The target was a DUF4440 domain-containing protein from Actinomycetes.

Target sequence: MADDGTEAELIALAAAWAEAIVANDAARIAAFVTEDWVLVSESGVSPGHEFLAMVGSAELTHSAMTAVGETRVRVWGDTAVLTARITNTAHYRGRRFDADEWTTDVFVRRDGRWRCAVSHYSRADDRALGPTSSLRGDVAATSAGLLSPERPRRPP

Starting nanobody binder, numbered sequentially along the chain: QVQLQESGGGLVQAGGSLRLSCTASGRISSLKTAGWFRQAPGKEREFVATVMRLFGMRDYADSVKGRFTISRDNAKNTVYLQMNSLKPEDTAVYYCAATDDYPTRAPEEYDYWGQGTQVTVSS

In silico complex, binder last:
């Protein structure tokens, strides 16, 4: 049963996870992910503990993380997939990095708790950026609580 | 063990473009960081750009930001440097570098190096 209660729970969880990231609290972030969490981007697959270690050492910080538009939620028993467009601002060793990405997070339910096992990031449409661009973000960011009210369609 | 080979260097007029490629014999996709350094005659090797596996973060020296773009194609085991709006000051030997860590911009933190490719930008 993919009811409104489970979807609302997952959306609230994703918002709390974003708040933990902007708080730069590695222990709080770790509560939202599995021990074997992996991060996937165009550059490869990274163990989640690499990210958590950088947060814990303060080498990597986030100052903003904001959902753009709706979050799509699909639930199949104890597995759920959340897809959202997220902008964020990060600093790595003092250097600023802005991102605007389609994020897909795979959650598993274990012992009554949902935790993310896989996060996949794909840069939002960058065809207009040209060959000299890196990912640019000057989107003023707030840690959004819940999703945008617009949910026109699910992907196939 | 990783061996790196650069290509794509050459002579180009100011304002022109070149694309450098760095192909690895080992699995560059398993390495955390890949990038480019350059060395002009009589100068120290300097950082140009890197791409990191974590989040695909890209870092650029101020002197090339907005003109150069680094990218990584793990399927082709290759790292690219697209160089646009080239200036005579960009003349140098360009070196591909990689390491299984998330380094600073310091060349001594990189474990694997290519042989270099000459880029010459004429006025």
């Amino acid at each position: 049963m993919a009811d409104d209660g489970t979807e609302a729970e997952l959306i609230a969880l994703a918002a709390a996870w974003a708040e933990a990231i902007v708080a730069n609290d590695a222990a709080r972030i770790a509560a939202f992910v599995t021990e074997d969490w992996v991060l996937v981007s165009e550059s490869g697959v990274s163990p989640g503990h690499e990210f958590l270690a950088m947060v814990g050492s303060a080498e990597l910080t986030h100052s903003a993380m904001t959902a753009v538009g709706e979050t799509r939620v699909r639930v199949w028993g104890d597995t759920a997939v959340l897809t959202a467009r997220i902008t964020n601002t990060a600093h790595y060793r003092g250097r600023r990095f802005d991102a605007d990405e389609w994020t897909t997070d795979v959650f598993v339910r274990r012992d009554g708790r949902w935790r993310c096992a896989v996060s996949h990031y794909s840069r939002a449409d960058d065809r207009a950026l040209g060959p000299t661009s890196s990912l640019r973000g000057d989107v003023a960011a707030t840690s959004a609580g819940l999703l945008s009210p617009e949910r026109p369609r699910r992907p196939p | 063990q990783v061996q790196l080979q650069e290509s794509g260097g050459g002579l180009v007029q100011a304002g022109g473009s070149l694309r450098l490629s760095c192909t690895a014999s080992g699995r560059i996709s398993s390495l955390k960081t890949a990038g480019w350094f350059r060395q002009a005659p009589g100068k120290e090797r300097e950082f140009v750009a890197t791409v990191m596996r974590l989040f695909g973060m890209r870092d650029y020296a101020d002197s090339v930001k907005g003109r150069f773009t680094i990218s990584r194609d793990n399927a082709k085991n290759t790292v690219y440097l697209q160089m646009n709006s080239l200036k005579p000051e960009d003349t140098a030997v360009y070196y591909c570098a990689a390491t299984d860590d998330y380094p600073t911009r310091a060349p001594e933190e990189y474990d694997y190096w290519g042989q270099g490719t000459q880029v010459t930008v004429s006025s």

All structures and effects on binding were predicted computationally, not measured.

In trial 1, the binder changes R58F in CDR2 and Y102M in CDR3 were predicted to be strongly damaging. R58 had formed a salt bridge with target E42, while Y102 had hydrogen-bonded to target E50 and rested against target M54. Neither nonpolar replacement could supply those polar contacts, which may explain why the variant had no reliable pose. The starting design remained the baseline.

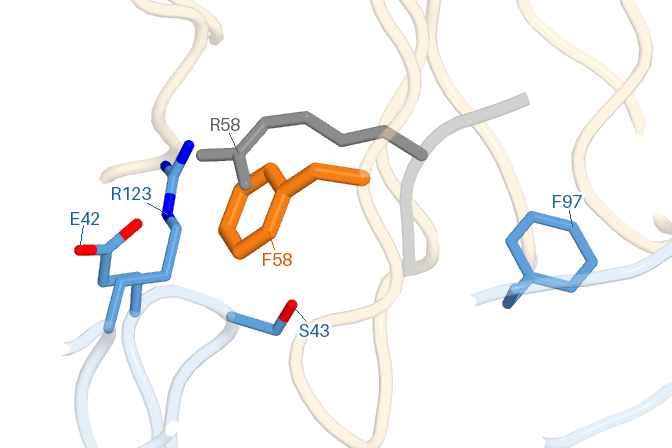
R58F is shown with the old side chain gray, the new one orange, and target E42, S43, F97 and R123 blue. Dashes in these pictures mark polar contacts in a single prediction; the description keeps to bonds found in a majority of the models.

Trial 2 paired R53Y and F55M in CDR2 and was predicted to be severely damaging. R53 had made a salt bridge to target E50 and hydrogen bonds to the target's S46 and V45 backbone. F55 had sat against hydrophobic target residues L39, F51 and Y121. New contacts could not be assigned confidently, but losing the arginine's charge was a plausible cause.

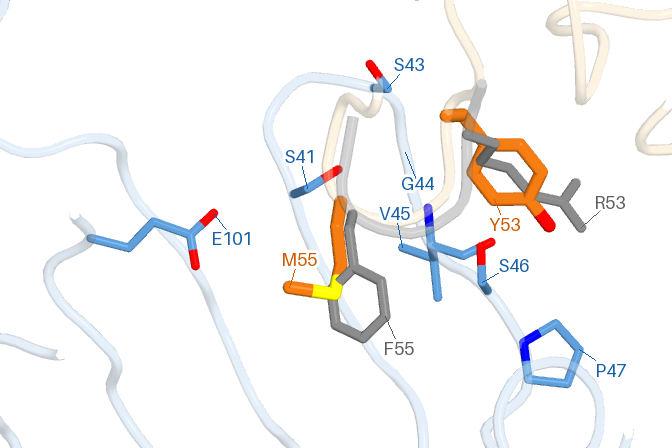
R53Y and F55M are overlaid on the earlier pose near target S41, G44, V45 and S46.

Trial 3, L54N in CDR2 with Y102R, was also predicted to be highly damaging, and its binding geometry was uncertain. L54 had packed against target F51, a poor partner for polar asparagine. Arginine at 102 may also have been repelled by nearby target R93.

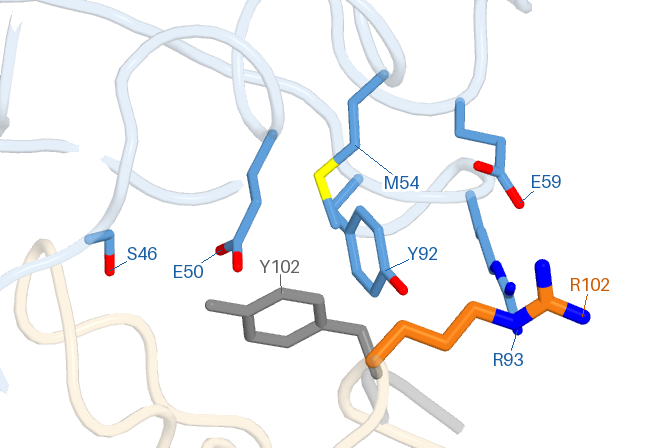
Y102R is overlaid on the earlier pose near target E50, M54, Y92 and R93.

In trial 4, S30V in CDR1 and P103T in CDR3 were predicted to be advantageous, and both entered the baseline. Their own contacts did not explain this: before and after, position 30 had no persistent partner and position 103 only grazed target Y92 and R93. The binder shifted, however, gaining a hydrogen bond from Y102 to target S46 and a salt bridge from E109 to target R93. Removing the rigid proline may have let CDR3 settle differently.

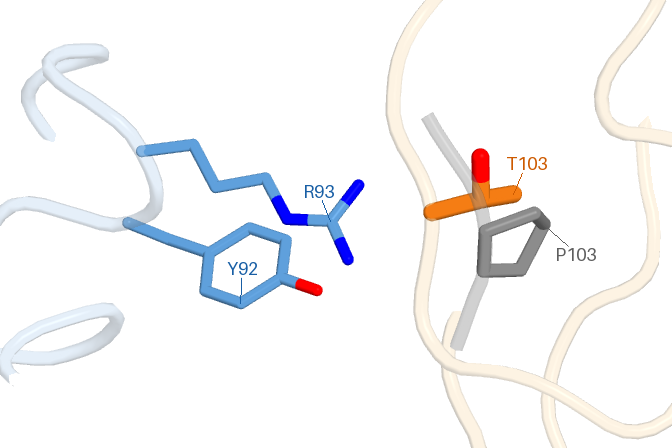
P103T is shown beside target Y92 and R93.

Trial 5 combined R58Q with Y102M and was predicted to be strongly damaging, yielding no dependable pose. Glutamine kept position 58 polar but could not form the salt bridge to target E42. Methionine lacked the tyrosine hydroxyl that now bonded to target S46 and E50. Either loss could have been responsible.

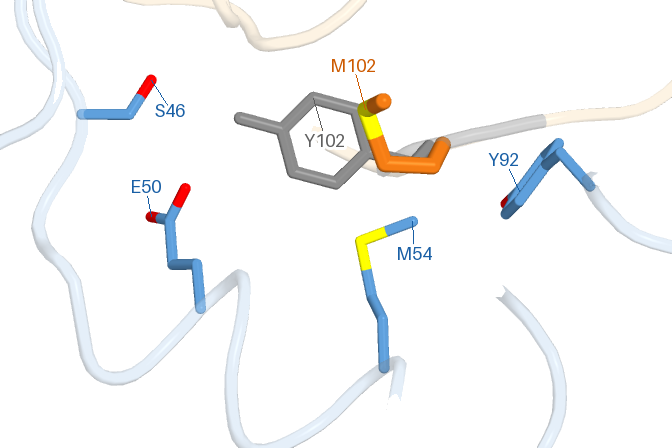
Y102M is overlaid on the earlier pose near target S46, E50, M54 and Y92.

For trial 6, R53T with L54V, the prediction was again severely damaging, and the binder could not be placed reliably. Short, neutral threonine could not replace the salt bridge from R53 to target E50. Valine stayed hydrophobic but perhaps lacked the reach that let L54 contact target L39, F51 and M54.

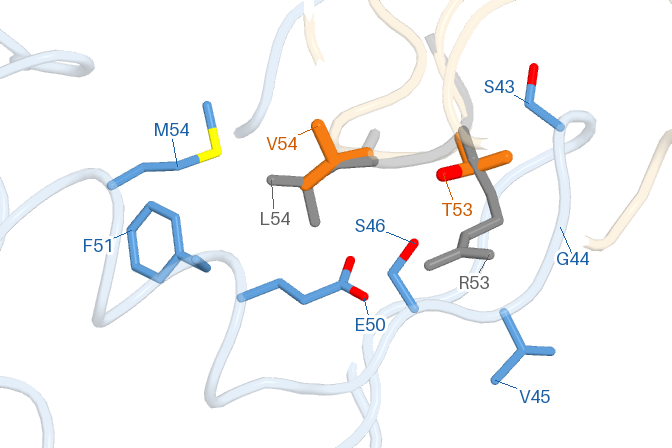
R53T and L54V are overlaid on the earlier pose near target S46, E50, F51 and M54.

R53K and Y102D, in trial 7, were predicted to be highly damaging. Despite its charge, K53 lost the salt bridge to target E50 and only brushed target S43 and S46. D102 contacted target Y92 and R93 but gave up target S46, E50 and M54, possibly repelled by the glutamate. The binder moved, separating L54 from target F51 and F55 from target Y121.

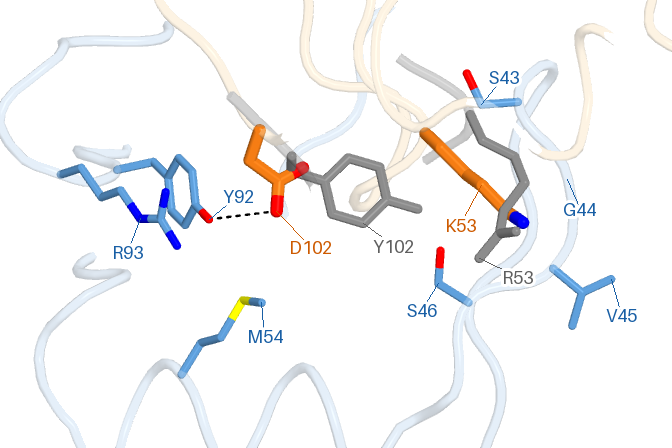
Y102D and R53K are shown with target S43, S46, M54, Y92 and R93.

Trial 8 introduced L54H and R58Y, a pair predicted to be strongly damaging. No trustworthy pose emerged. Histidine's polar ring probably suited target L39, F51 and M54 less well than leucine had, and tyrosine removed the charge that had paired with target E42.

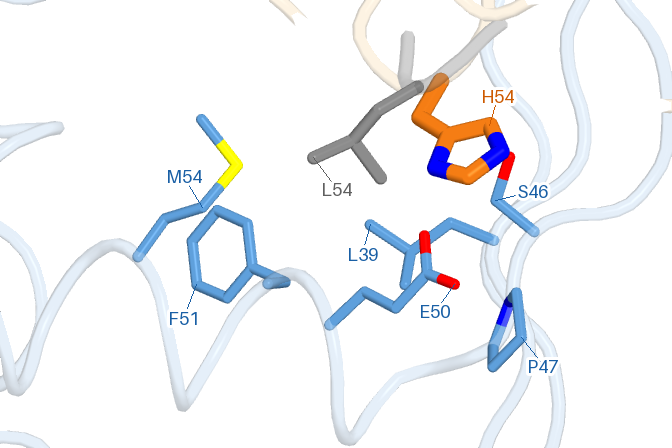
L54H is shown with target L39, S46, F51 and M54.

In trial 9, G56S in CDR2 and T104E in CDR3 were predicted to be tolerated, with essentially no net effect. G56 had offered only a backbone hydrogen bond to target S41, whereas S56 bonded to target S41 and S43. E104 kept the packing against target R93 and added salt bridges to target R93 and R95. These gains may have been offset as Y102 lost its bond to target S46 and R105 its packing against target R95. Neither change was kept.

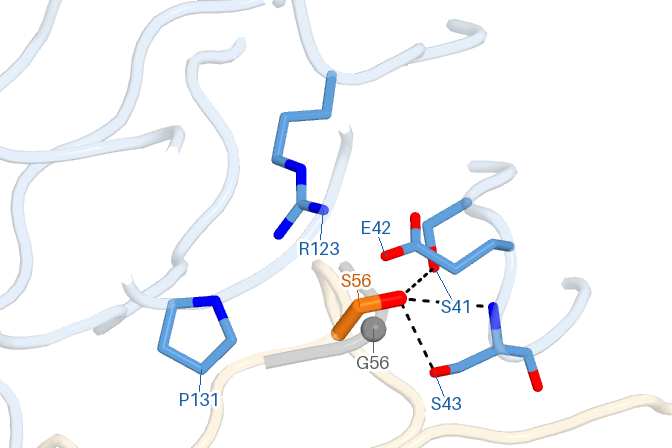
G56S is shown with target S41, E42, S43 and R123.

Trial 10, F55L with Y110F in CDR3, was predicted to be advantageous and became the baseline. L55 retained target L39 and Y121 but not F51, while position 110 made no lasting contact in either form. In the adjusted pose, L54 gained packing and a backbone hydrogen bond with target S46. The smaller leucine may have let CDR2 seat better, although an indirect effect of Y110F could not be excluded.

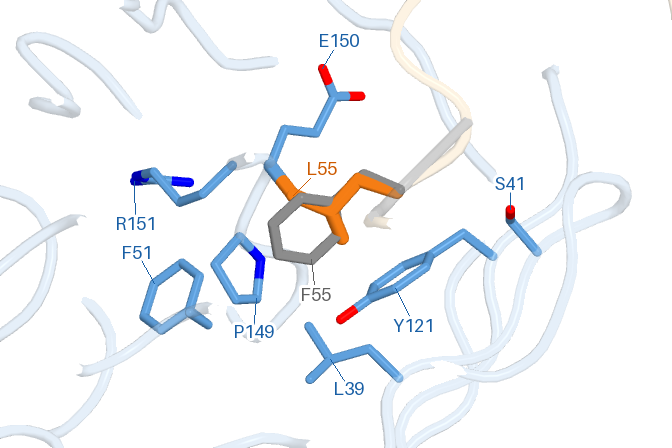
F55L is shown with target L39, S41, F51 and Y121.

The CDR2 changes V51A and L55K in trial 11 were predicted to be severely damaging. Alanine lost only a glancing contact with target S43. K55 left target L39 and Y121, instead lying against target F51 and hydrogen-bonding to target H62 as the binder shifted. Bringing a charge to this hydrophobic patch seemed the likelier cause.

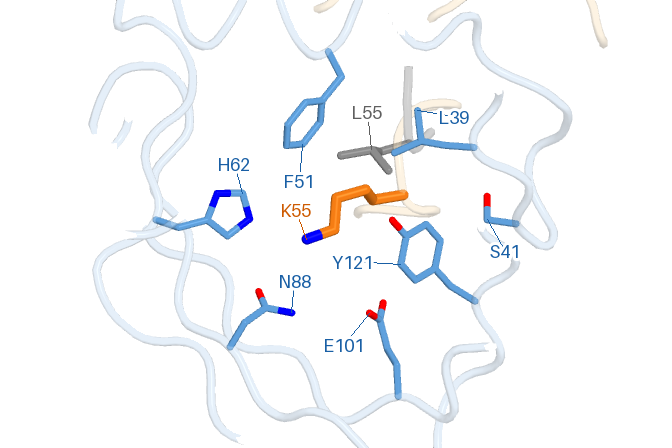
L55K is shown with target L39, F51, H62 and Y121.

Trial 12 made the CDR2 changes M52S and R53Q, which were predicted to be damaging. Position 52 traded packing against target Y92 for a backbone hydrogen bond to target S43. Q53 touched target S43 and bonded to target S46 through its backbone, but the salt bridge to target E50 was gone. Binder L54 also moved from target F51 to Y92, and the new contacts apparently did not compensate.

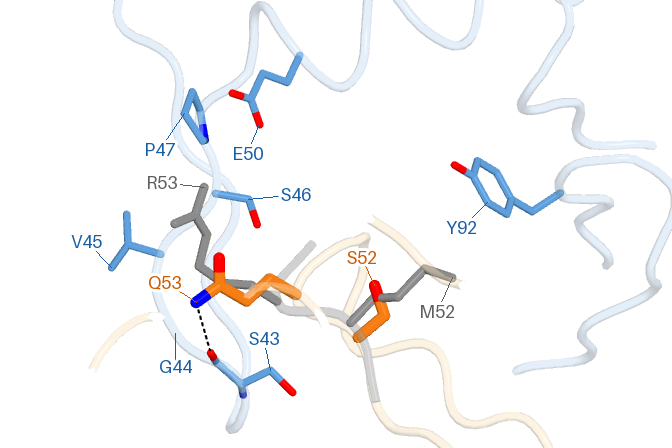
R53Q and M52S are shown with target S43, S46, E50 and Y92.

In trial 13, Y102V and T103D were predicted to be highly damaging, leaving the pose unresolved. Valine could not reproduce the tyrosine's hydrogen bonds to target S46 and E50, and offered less surface to target M54. T103 had only skimmed target Y92 and R93, so the tyrosine was probably the greater loss.

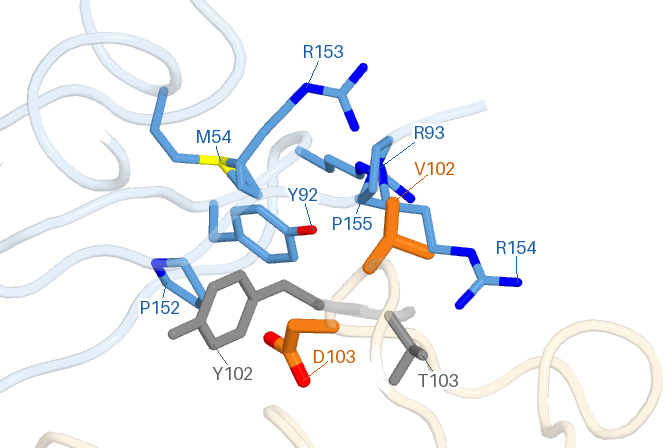
Y102V and T103D are overlaid on the earlier pose near target M54, Y92, R93 and R154.

Trial 14 joined R53S to D101T in CDR3 and was predicted to be strongly damaging. S53 made only faint contacts, losing the arginine's bonds to target V45, S46 and E50. T101 lost the aspartate's salt bridge to target R154. A new hydrogen bond from framework N74 to the target S43 backbone was apparently too little to compensate.

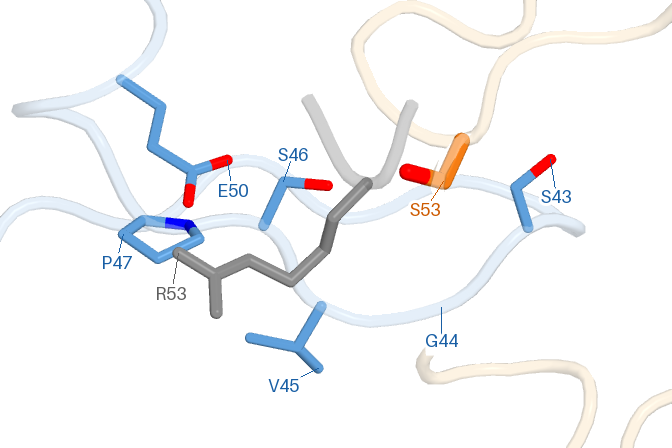
R53S is shown with target G44, V45, S46 and E50.

G56H and D101R, in trial 15, were predicted to be advantageous and were both retained. H56 kept the backbone bond to target S41 and added packing and hydrogen bonds with target E42 and S43, a plausible source of the gain. As the pose shifted, N74 bonded to the target S43 backbone, while R53 and L54 lost their bonds to target V45 and S46, respectively. R101 had no stable partner, suggesting that the bridge to target R154 was dispensable and that R53S had been the main problem in trial 14.

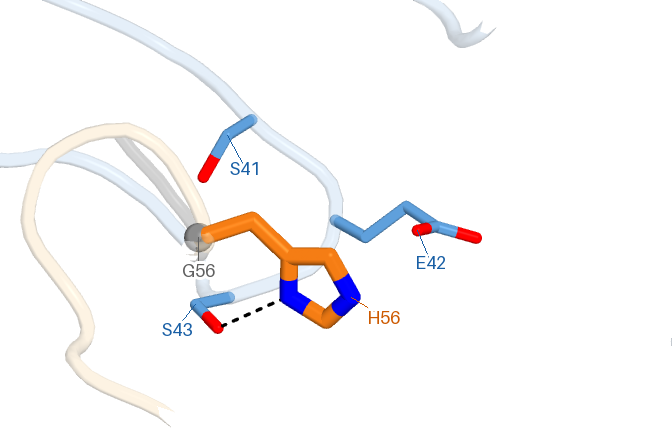
G56H is shown near target S41, E42 and S43, with the old binder overlaid on the new pose.

The best design carried S30V, F55L, G56H, D101R, P103T and Y110F. Its interface was modelled with confidence, and it was predicted to bind far better than the start.

Final sequence: QVQLQESGGGLVQAGGSLRLSCTASGRISVLKTAGWFRQAPGKEREFVATVMRLLHMRDYADSVKGRFTISRDNAKNTVYLQMNSLKPEDTAVYYCAATDRYTTRAPEEFDYWGQGTQVTVSS

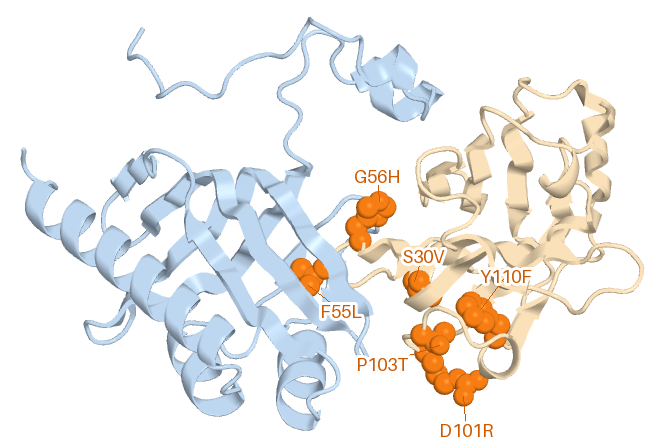
The final complex is shown with the target pale blue, the binder pale orange, and side chains that differ from the start as orange spheres.

Overall, the predictions favored an interface carried by binder positions 53 to 56 and 102, although changes always came in pairs, so individual roles were inferred. They favored arginine at 53 to reach target S46 and E50, and tyrosine at 102 to combine a hydrogen bond to target E50 with packing against target M54. Leucines at 54 and 55 suited the hydrophobic patch of target L39, F51, M54 and Y121. Position 56 had room for a hydrogen-bonding side chain, such as histidine, facing the target's S41 to S43 loop.

The predictions disfavored every variant that replaced binder R53, even with lysine, or Y102, along with those that put a shorter or polar residue at 54 or a positive charge at 55. The case for keeping R58 was weaker, since it was only changed alongside L54 or Y102 and its salt bridge was absent from the final design. Extra salt bridges to target R93 and R95 did not guarantee better predicted binding.